Fitting a minibinder to a JAB1/MPN/MOV34 domain

The chemical problem at this site was how to cover exposed aromatic rings and prolines while accommodating the charged side chains around them. The target was a JAB1/MPN/MOV34 metalloenzyme domain-containing protein from Gemmatimonadota, possibly just one domain of it, and the binder was an 80-residue minibinder. All structures and effects here came from a prediction model, and none was confirmed by experiment.

Target sequence: MIIDRTVLDEIRRAVETQYPNEGCGLLVGEVGGGVRVAHQLAMTNRRIGDGAKAKRYWIAPEDFRAASHAVAAAGLEIVGVYHSHPDAPACPSSYDREHAWPWYRYLIVSVADGTASDVRAWQLRDDRSGFIEHAVRIEN

Starting binder: RVKVDKDLLNYLKYKMREILEIEFIDKGIKYYVDGYKVYPYIDDDGNDIVSLMALVTYEKKTGGKKRRRRRIFVFSVKVN

Structure prediction before any mutation:
């Protein structure tokens, strides 16, 4: 996965702002010989913190629909999703696996004590058996 | 919590097919649906919503070579 440095810095700031909650958003760009991320769209985490769920994110389908329409109208593609793991490793959980789409890239940002740190990219196998990690290449 | 019965699911899939026909068939693009996900939830206004998300694969020829594309489509209803 190739990502512009300015876009990655936007993602870092967005998820730091949401700490100690999970931040989330969409990765926008193109698929060719690999995945290139040229934009991000921060999304509202609508997971209700009703006593236990602050360590999970949820993008409401209607919010996704609106963003997808805007991305398509701009001639671009949604190529994945990003979210943060407050005080936890940048590794997919069983919840992430249950809710992932196989061909999207999932960028996970660890936010240690409010500061964005490790950034890792994942893709769910087509049979949903687990994730493959992809290298994150930052372009200036 | 809204239960999603077979009749509601069939209605959602029917409406999704209409959307996909406009987006693909009317434009001469062949597609297929890889799968669906159904999400019952309550929106910010307290409405009971059921959303159908469809993972769609289609092909686009560029320079005589076929390229696979994937897109997620969403259709939602308010149920009362």
């Amino acid at each position: 996965m190739i990502i512009d440095r300015t876009v990655l810095d936007e993602i870092r700031r967005a998820v730091e702002t949401q700490y100690p909650n999970e931040g989330c958003g969409l990765l926008v760009g193109e698929v060719g010989g690999g995945v290139r991320v040229a934009h991000q769209l921060a999304m509202t985490n609508r997971r209700i913190g009703d006593g236990a769920k602050a360590k999970r994110y949820w993008i409401a389908p209607e919010d996704f629909r609106a963003a997808s329409h805007a991305v398509a109208a701009a001639g671009l593609e949604i190529v994945g999703v990003y979210h943060s793991h407050p005080d936890a490793p940048a590794c997919p959980s069983s919840y992430d696996r249950e809710h992932a789409w196989p061909w999207y890239r999932y960028l996970i940002v660890s936010v240690a004590d409010g500061t964005a740190s490790d950034v890792r990219a994942w893709q769910l196998r087509d049979d949903r058996s687990g994730f493959i990690e992809h290298a994150v290449r930052i372009e200036n | 919590r809204v239960k999603v019965d077979k009749d509601l699911l069939n209605y959602l899939k029917y409406k999704m097919r209409e959307i996909l026909e406009i987006e693909f068939i009317d434009k001469g693009i062949k597609y297929y649906v890889d799968g669906y996900k159904v999400y019952p939830y309550i929106d910010d206004d307290g409405n009971d919503i059921v959303s159908l998300m469809a993972l769609v694969t289609y092909e686009k020829k560029t320079g005589g070579k076929k390229r696979r594309r994937r897109r997620i489509f969403v259709f939602s209803v308010k149920v009362n």

The binder approached with three strands. Its Y39, Y41, S51, M53 and V74 gathered around target P61, while M53, L55 and I72 lay against target W101. Binder K37 hydrogen bonded to the backbone of target H99 and A100, and binder D44 and R69 formed salt bridges with target R46 and E77, respectively. Each mutant was made from, and compared with, the best design up to that point, called the parent.

R71K, on the third strand, improved predicted binding over the starting design. The arginine had only grazed target S68, A72 and W103, and the lysine was similarly peripheral, near S68, A72 and Y104. Elsewhere, binder Y41 gained contact with target A60, binder R69 met target V31, and binder R70 paired with target D126. The benefit may therefore have been indirect, with the slimmer side chain letting the sheet settle differently. This became the parent.

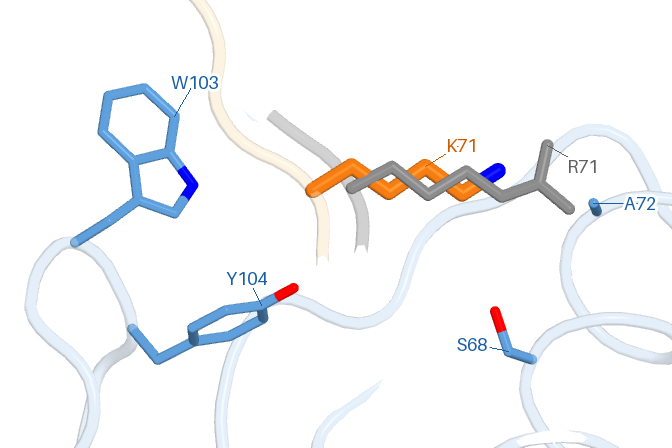
R71K near target S68, A72, W103 and Y104, with the old side chain gray, the new one orange and the target's residues blue. Each close-up shows one of several predicted models, with close polar atoms joined by dashes; some don't hold up in repeat predictions, and the text doesn't count them.

With R1Y, the modelled complex formed about as readily as before. The terminal arginine had brushed target I48, and the tyrosine found no lasting partner, suggesting that this end of the chain contributed little. The parent stayed.

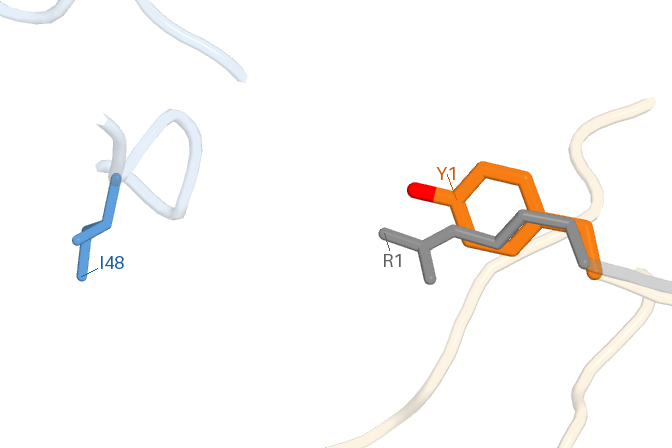
R1Y and target I48.

Y39F together with R70K gave a predicted gain in affinity. On the first strand, the phenylalanine covered target W58 and P61 as the tyrosine had, so the hydroxyl seemed dispensable. On the third, the lysine still lay against target W103 but lacked the arginine's backbone hydrogen bond to it and the salt bridge to target D126. Those losses did not explain a gain, and neither change could be credited alone. Both were carried forward.

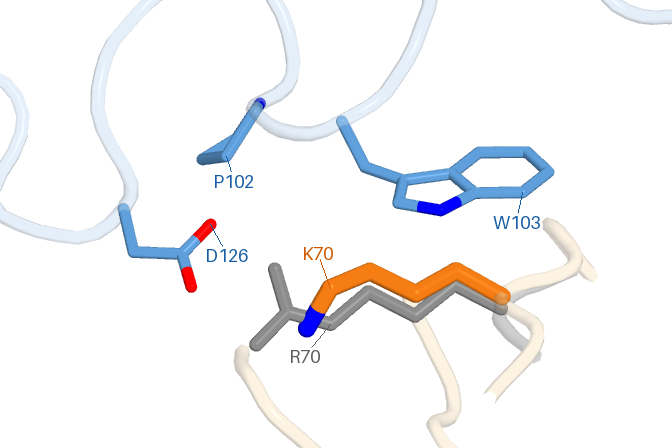
R70K with target P102, W103 and D126.

For Y36R, binding was expected to stay roughly level with the parent. Neither side chain at this first-strand position made steady contact with the target, so the added charge had no evident partner. It was not kept.

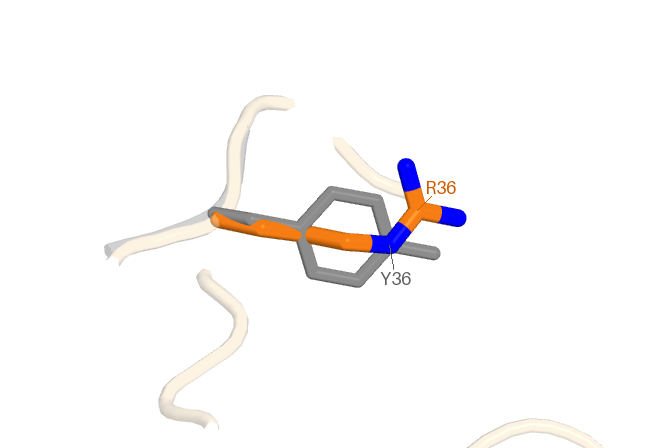
Y36R, with no target residue close enough to be drawn.

Under K37R plus V77K, predicted binding was worse. Arginine 37 still rested on target W101, near the like charge of target R128, but lost the lysine's hydrogen bond to the H99 backbone. Position 77, on the third strand, had no regular target contact either way. Binder F39 also slipped off target W58, and binder L55 off target P102. The sheet seemed to have shifted, though either change could have been responsible, and the pair was dropped.

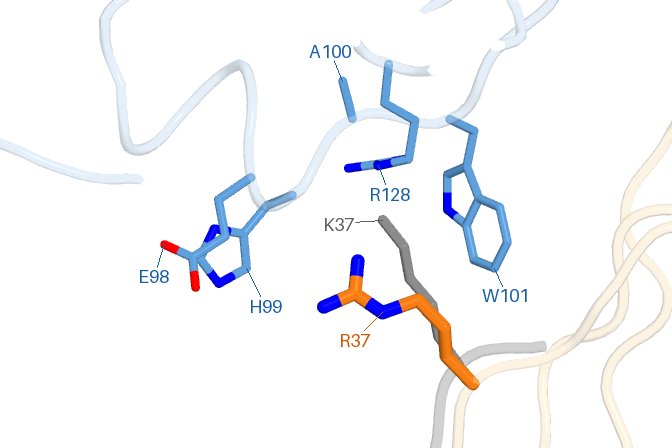
K37R among target E98, H99, A100, W101 and R128.

The Y32R and R68K mutant was a weaker predicted binder than the parent. Position 32, on the first strand, stayed clear of the target, while position 68, on the third, gave up a faint contact with target W103. Binder F39 again lost target W58. So little changed directly that an effect on the binder's own shape was plausible. Neither change was kept.

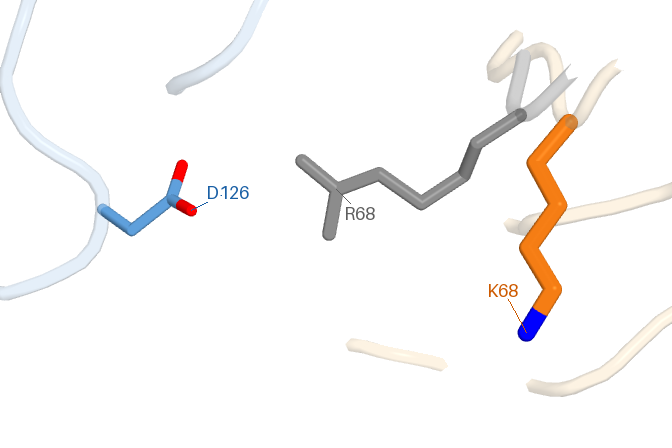
R68K and target D126.

Combining Y36R with K70R made predicted binding deteriorate sharply. Arginine 36 had no steady partner, and arginine 70 lay on target W103 like the lysine, without recovering the earlier bridge to target D126. Binder F39 lost target W58, L55 lost target P102, and Y41 lost a hydrogen bond to the target E62 backbone. Since Y36R alone had been neutral, suspicion fell on K70R or the combination, although an earlier parent had accommodated R70. The parent stood.

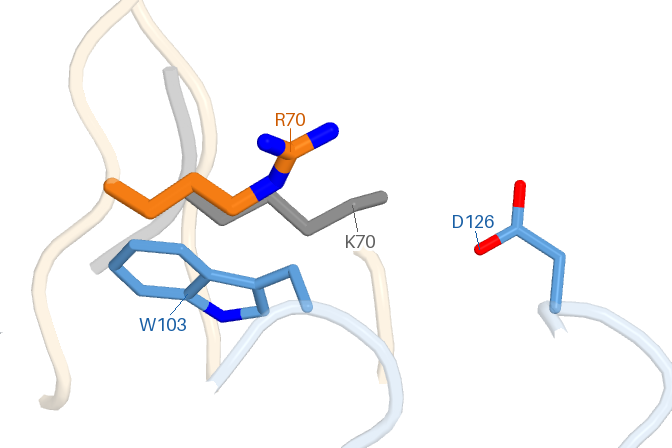
K70R with target W103 and D126.

Upon I72M, the complex was predicted to form less readily. Both third-strand side chains sat against target F64, W101 and Y104, but the position's backbone hydrogen bond moved from target Y104 to S68. Binder R67 gained a salt bridge to target E30, and binder R69 made new contacts with target G75 and E77, while the contacts of binder F39, Y41 and L55 with target W58, E62 and P102, respectively, disappeared. Branched isoleucine favors a strand and is less flexible than methionine, so it probably held the sheet in better alignment. It was retained.

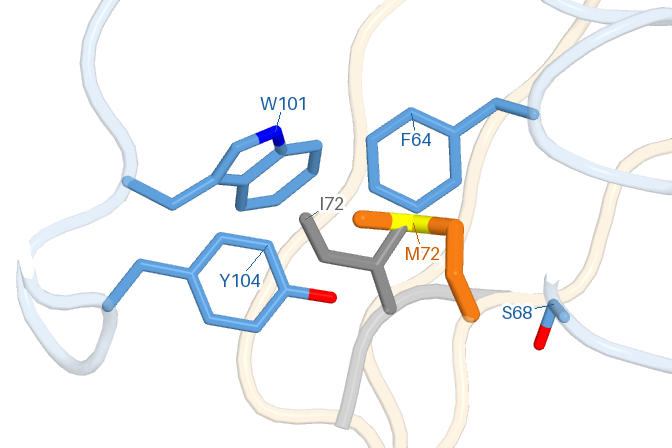
I72M against target F64, S68, W101 and Y104.

Y36H brought a predicted loss of affinity. The histidine just reached target W101, where the tyrosine had made no steady contact. That did not account for the loss, particularly as arginine had been tolerated here. The tyrosine stayed.

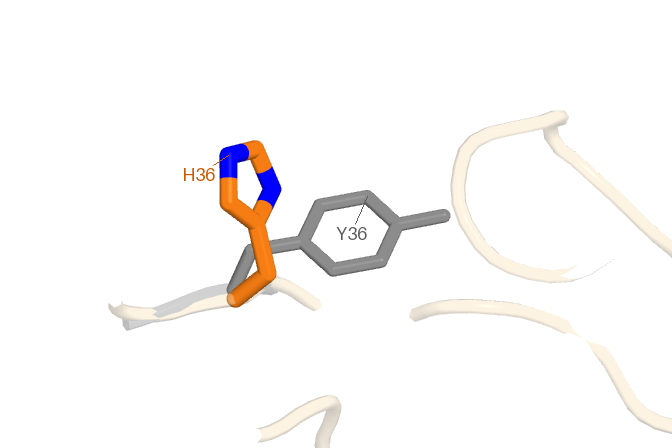
Y36H, with no target residue within drawing range.

With G35T, R67G and K70M together, binding was expected to remain about level. Threonine gave first-strand position 35 a side chain that rested on target W101, glycine removed a light touch on target G32 and G33, and methionine lay on target W103 as lysine had. A charge at position 70 thus seemed unnecessary for that contact, though gains and losses could have cancelled. None was adopted.

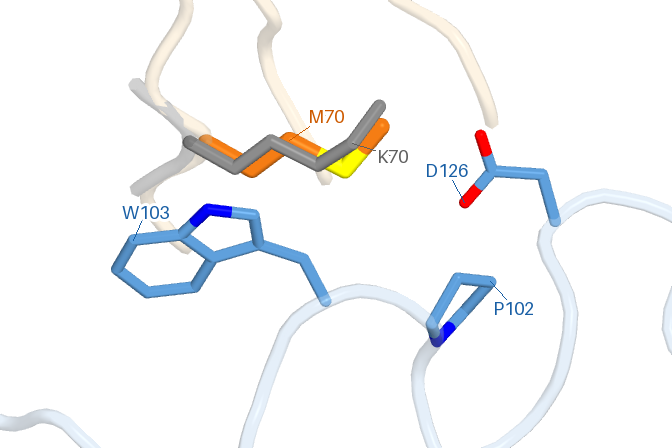
K70M with target P102, W103 and D126.

Under K37R, M53F and L55F, predicted binding was far worse, and the model could no longer place the binder reliably. In the parent, K37 had bonded to the target H99 backbone, while on the second strand M53 fitted among target P61, F64 and W101, and L55 against W101 and P102. Two rigid rings may have overcrowded this surface, but the changes were not separated. All were discarded.

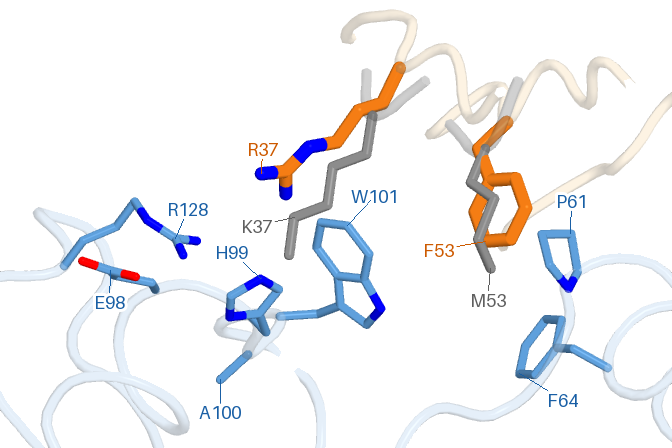
K37R and M53F with target P61, F64, H99, A100, W101 and R128.

The G35E, K37R and D48N mutant was a stronger predicted binder than the parent. The glutamate lay against target W101, which glycine had scarcely reached. Arginine 37 stayed on that ring and hydrogen bonded to the backbone of both target H99 and A100, where the parent's lysine had reached only H99. Position 48, on the second strand, had no steady target contact before or after. The new acid may have offset the positive charge of binder R37 and nearby target R128. K37R had also appeared in poorer mutants, so the credit belonged to the set, which became the parent.

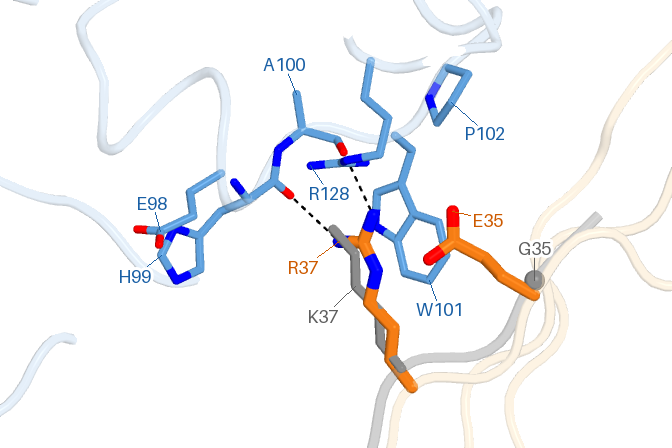
K37R and G35E with target H99, A100, W101, P102 and R128.

With D44P, predicted binding held steady. This loop aspartate had formed a salt bridge with target R46, which the proline merely grazed. Exposed ion pairs compete with water, which may explain why this one seemed expendable. The parent was unchanged.

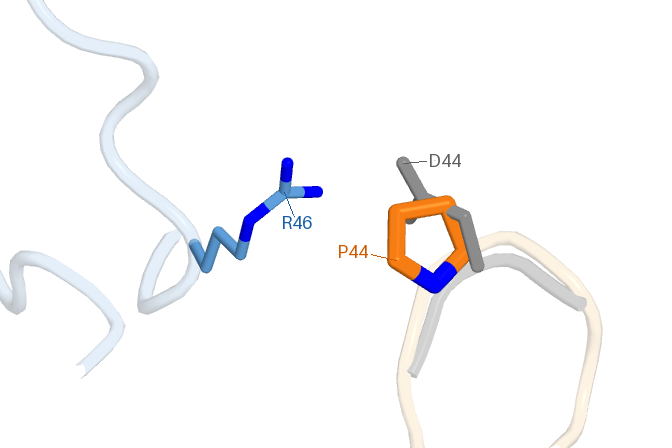
D44P and target R46.

Upon R37Y with I72F, the complex was predicted to form far less readily, and no dependable binding arrangement emerged. The changes replaced the arginine that bonded to the target H99 and A100 backbone and the isoleucine nestled among target F64, W101 and Y104. Tyrosine could not be expected to copy arginine's hydrogen bonding, and phenylalanine may have been too bulky, so either could have done the damage. Both were dropped.

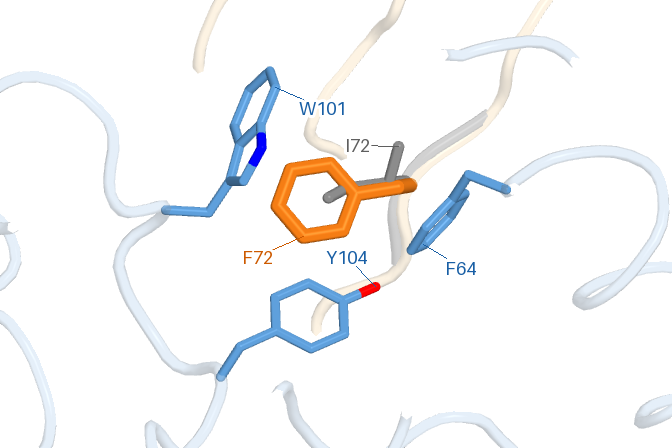
I72F laid onto the earlier design's pose, with target F64, W101 and Y104.

R67N plus V74S gave a predicted drop in affinity. The asparagine lost only a glancing contact with target G32 and G33. The serine, on the third strand, kept the valine's contact with target R65 but no longer covered P61. Leaving that proline less buried seemed the likelier cause, though the change was not tested alone. The parent stayed.

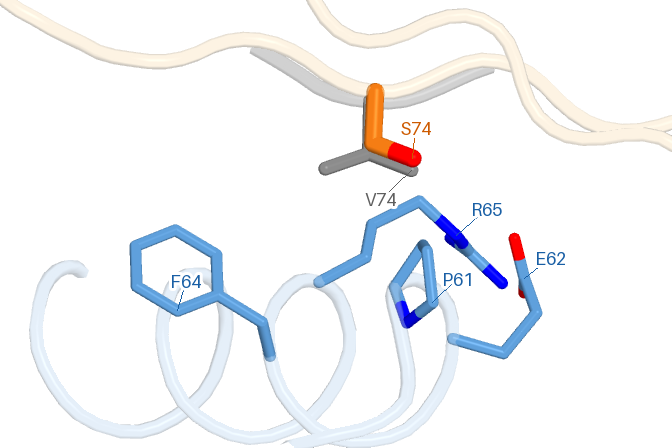
V74S with target P61, E62, F64 and R65.

For D44N, binding was expected to stay about where it was. The salt bridge to target R46 became a neutral hydrogen bond, and binder F39 lost contact with target W58. As with proline, removing this charge appeared to cost little. The aspartate remained.

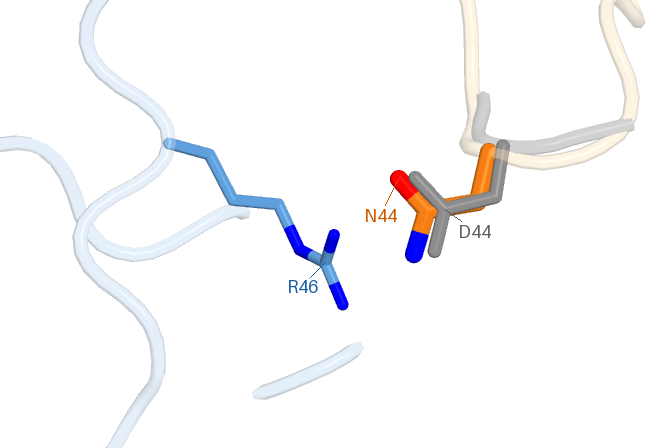
D44N and target R46.

Under R67E, predicted binding was essentially unaffected. The slight contact moved from target G32 and G33 to V31. Tolerance of a full charge reversal suggested that this third-strand position lay at the fringe of the site. The change was not kept.

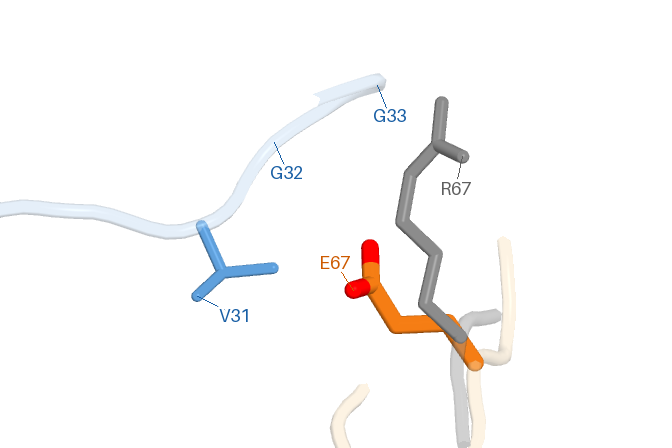
R67E near target V31, G32 and G33.

The R37W, R69I and K70L mutant was a much weaker predicted binder, with no trustworthy placement on the target. In the parent, R37 had bonded to the target H99 and A100 backbone, R69 had bonded to the target V31 backbone and paired with target E77, and K70 had lain on target W103. Making all three hydrophobic probably sacrificed polar interactions that positioned the sheet, although no single change could be blamed. The parent stood.

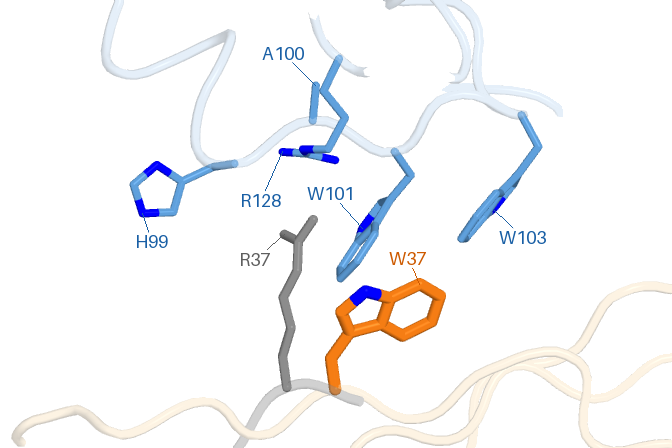
R37W with target H99, A100, W101, W103 and R128.

With S76V, predicted binding deteriorated. The third-strand valine still touched target E62 but could not make the serine's hydrogen bond, and binder Y41 also lost its bond to the E62 backbone. A nonpolar group beside a carboxylate likely displaced water without offering anything in return. The serine was retained.

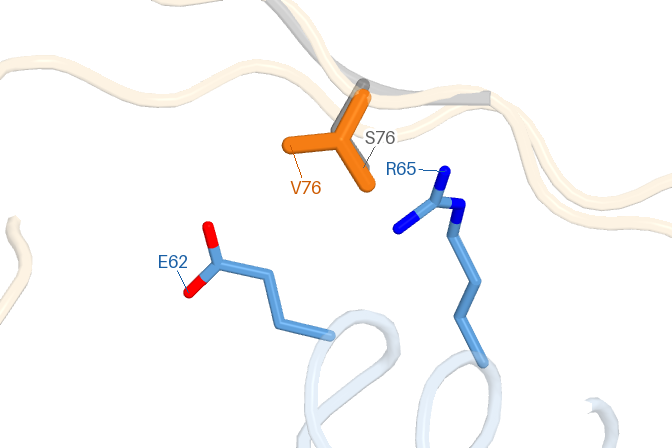
S76V with target E62 and R65.

The best design overall was the parent established by G35E, K37R and D48N, which also carried R71K, Y39F and R70K. It was predicted to bind far better than the start, with a confidently modelled interface.

Final binder: RVKVDKDLLNYLKYKMREILEIEFIDKGIKYYVDEYRVFPYIDDDGNNIVSLMALVTYEKKTGGKKRRRKKIFVFSVKVN

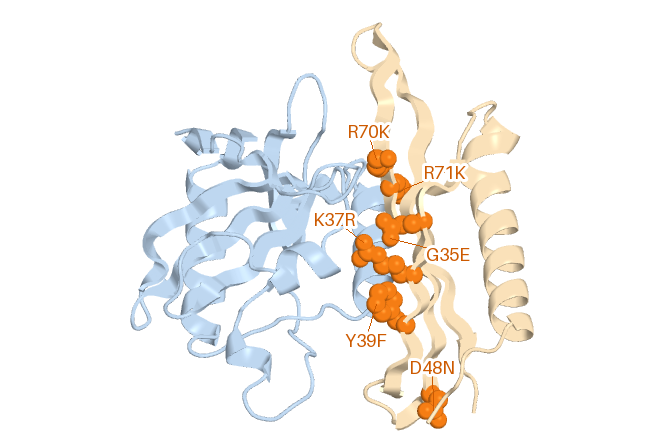
The whole final complex, with the target pale blue, the binder pale orange and the side chains that differ from the start shown as orange spheres.

The predictions favored a closely fitted nonpolar center. Binder F39 and Y41 supplied rings for target W58 and P61, with S51 and V74 also covering P61. Binder M53, L55 and I72 supplied aliphatic side chains for the surface around target F64, W101, P102 and Y104. Isoleucine was preferred to methionine at 72, and mutants that included phenylalanine at 53 and 55, or at 72, fared very poorly.

Around that center, the predictions favored hydrogen bonds and long side chains lying against tryptophan. These were binder R37, accompanied by E35, at target W101 and the H99 and A100 backbone, binder K70 on target W103, binder R69 at target V31 and E77, and the hydroxyl of binder S76 at target E62. Binder positions 1, 44 and 67 tolerated the single changes tried, and extra salt bridges were no guarantee of improvement. The things to avoid were valine at 76 and histidine at 36 and, on the less direct evidence of combined changes, aromatics at 37, added bulk in the center and a small polar residue at 74.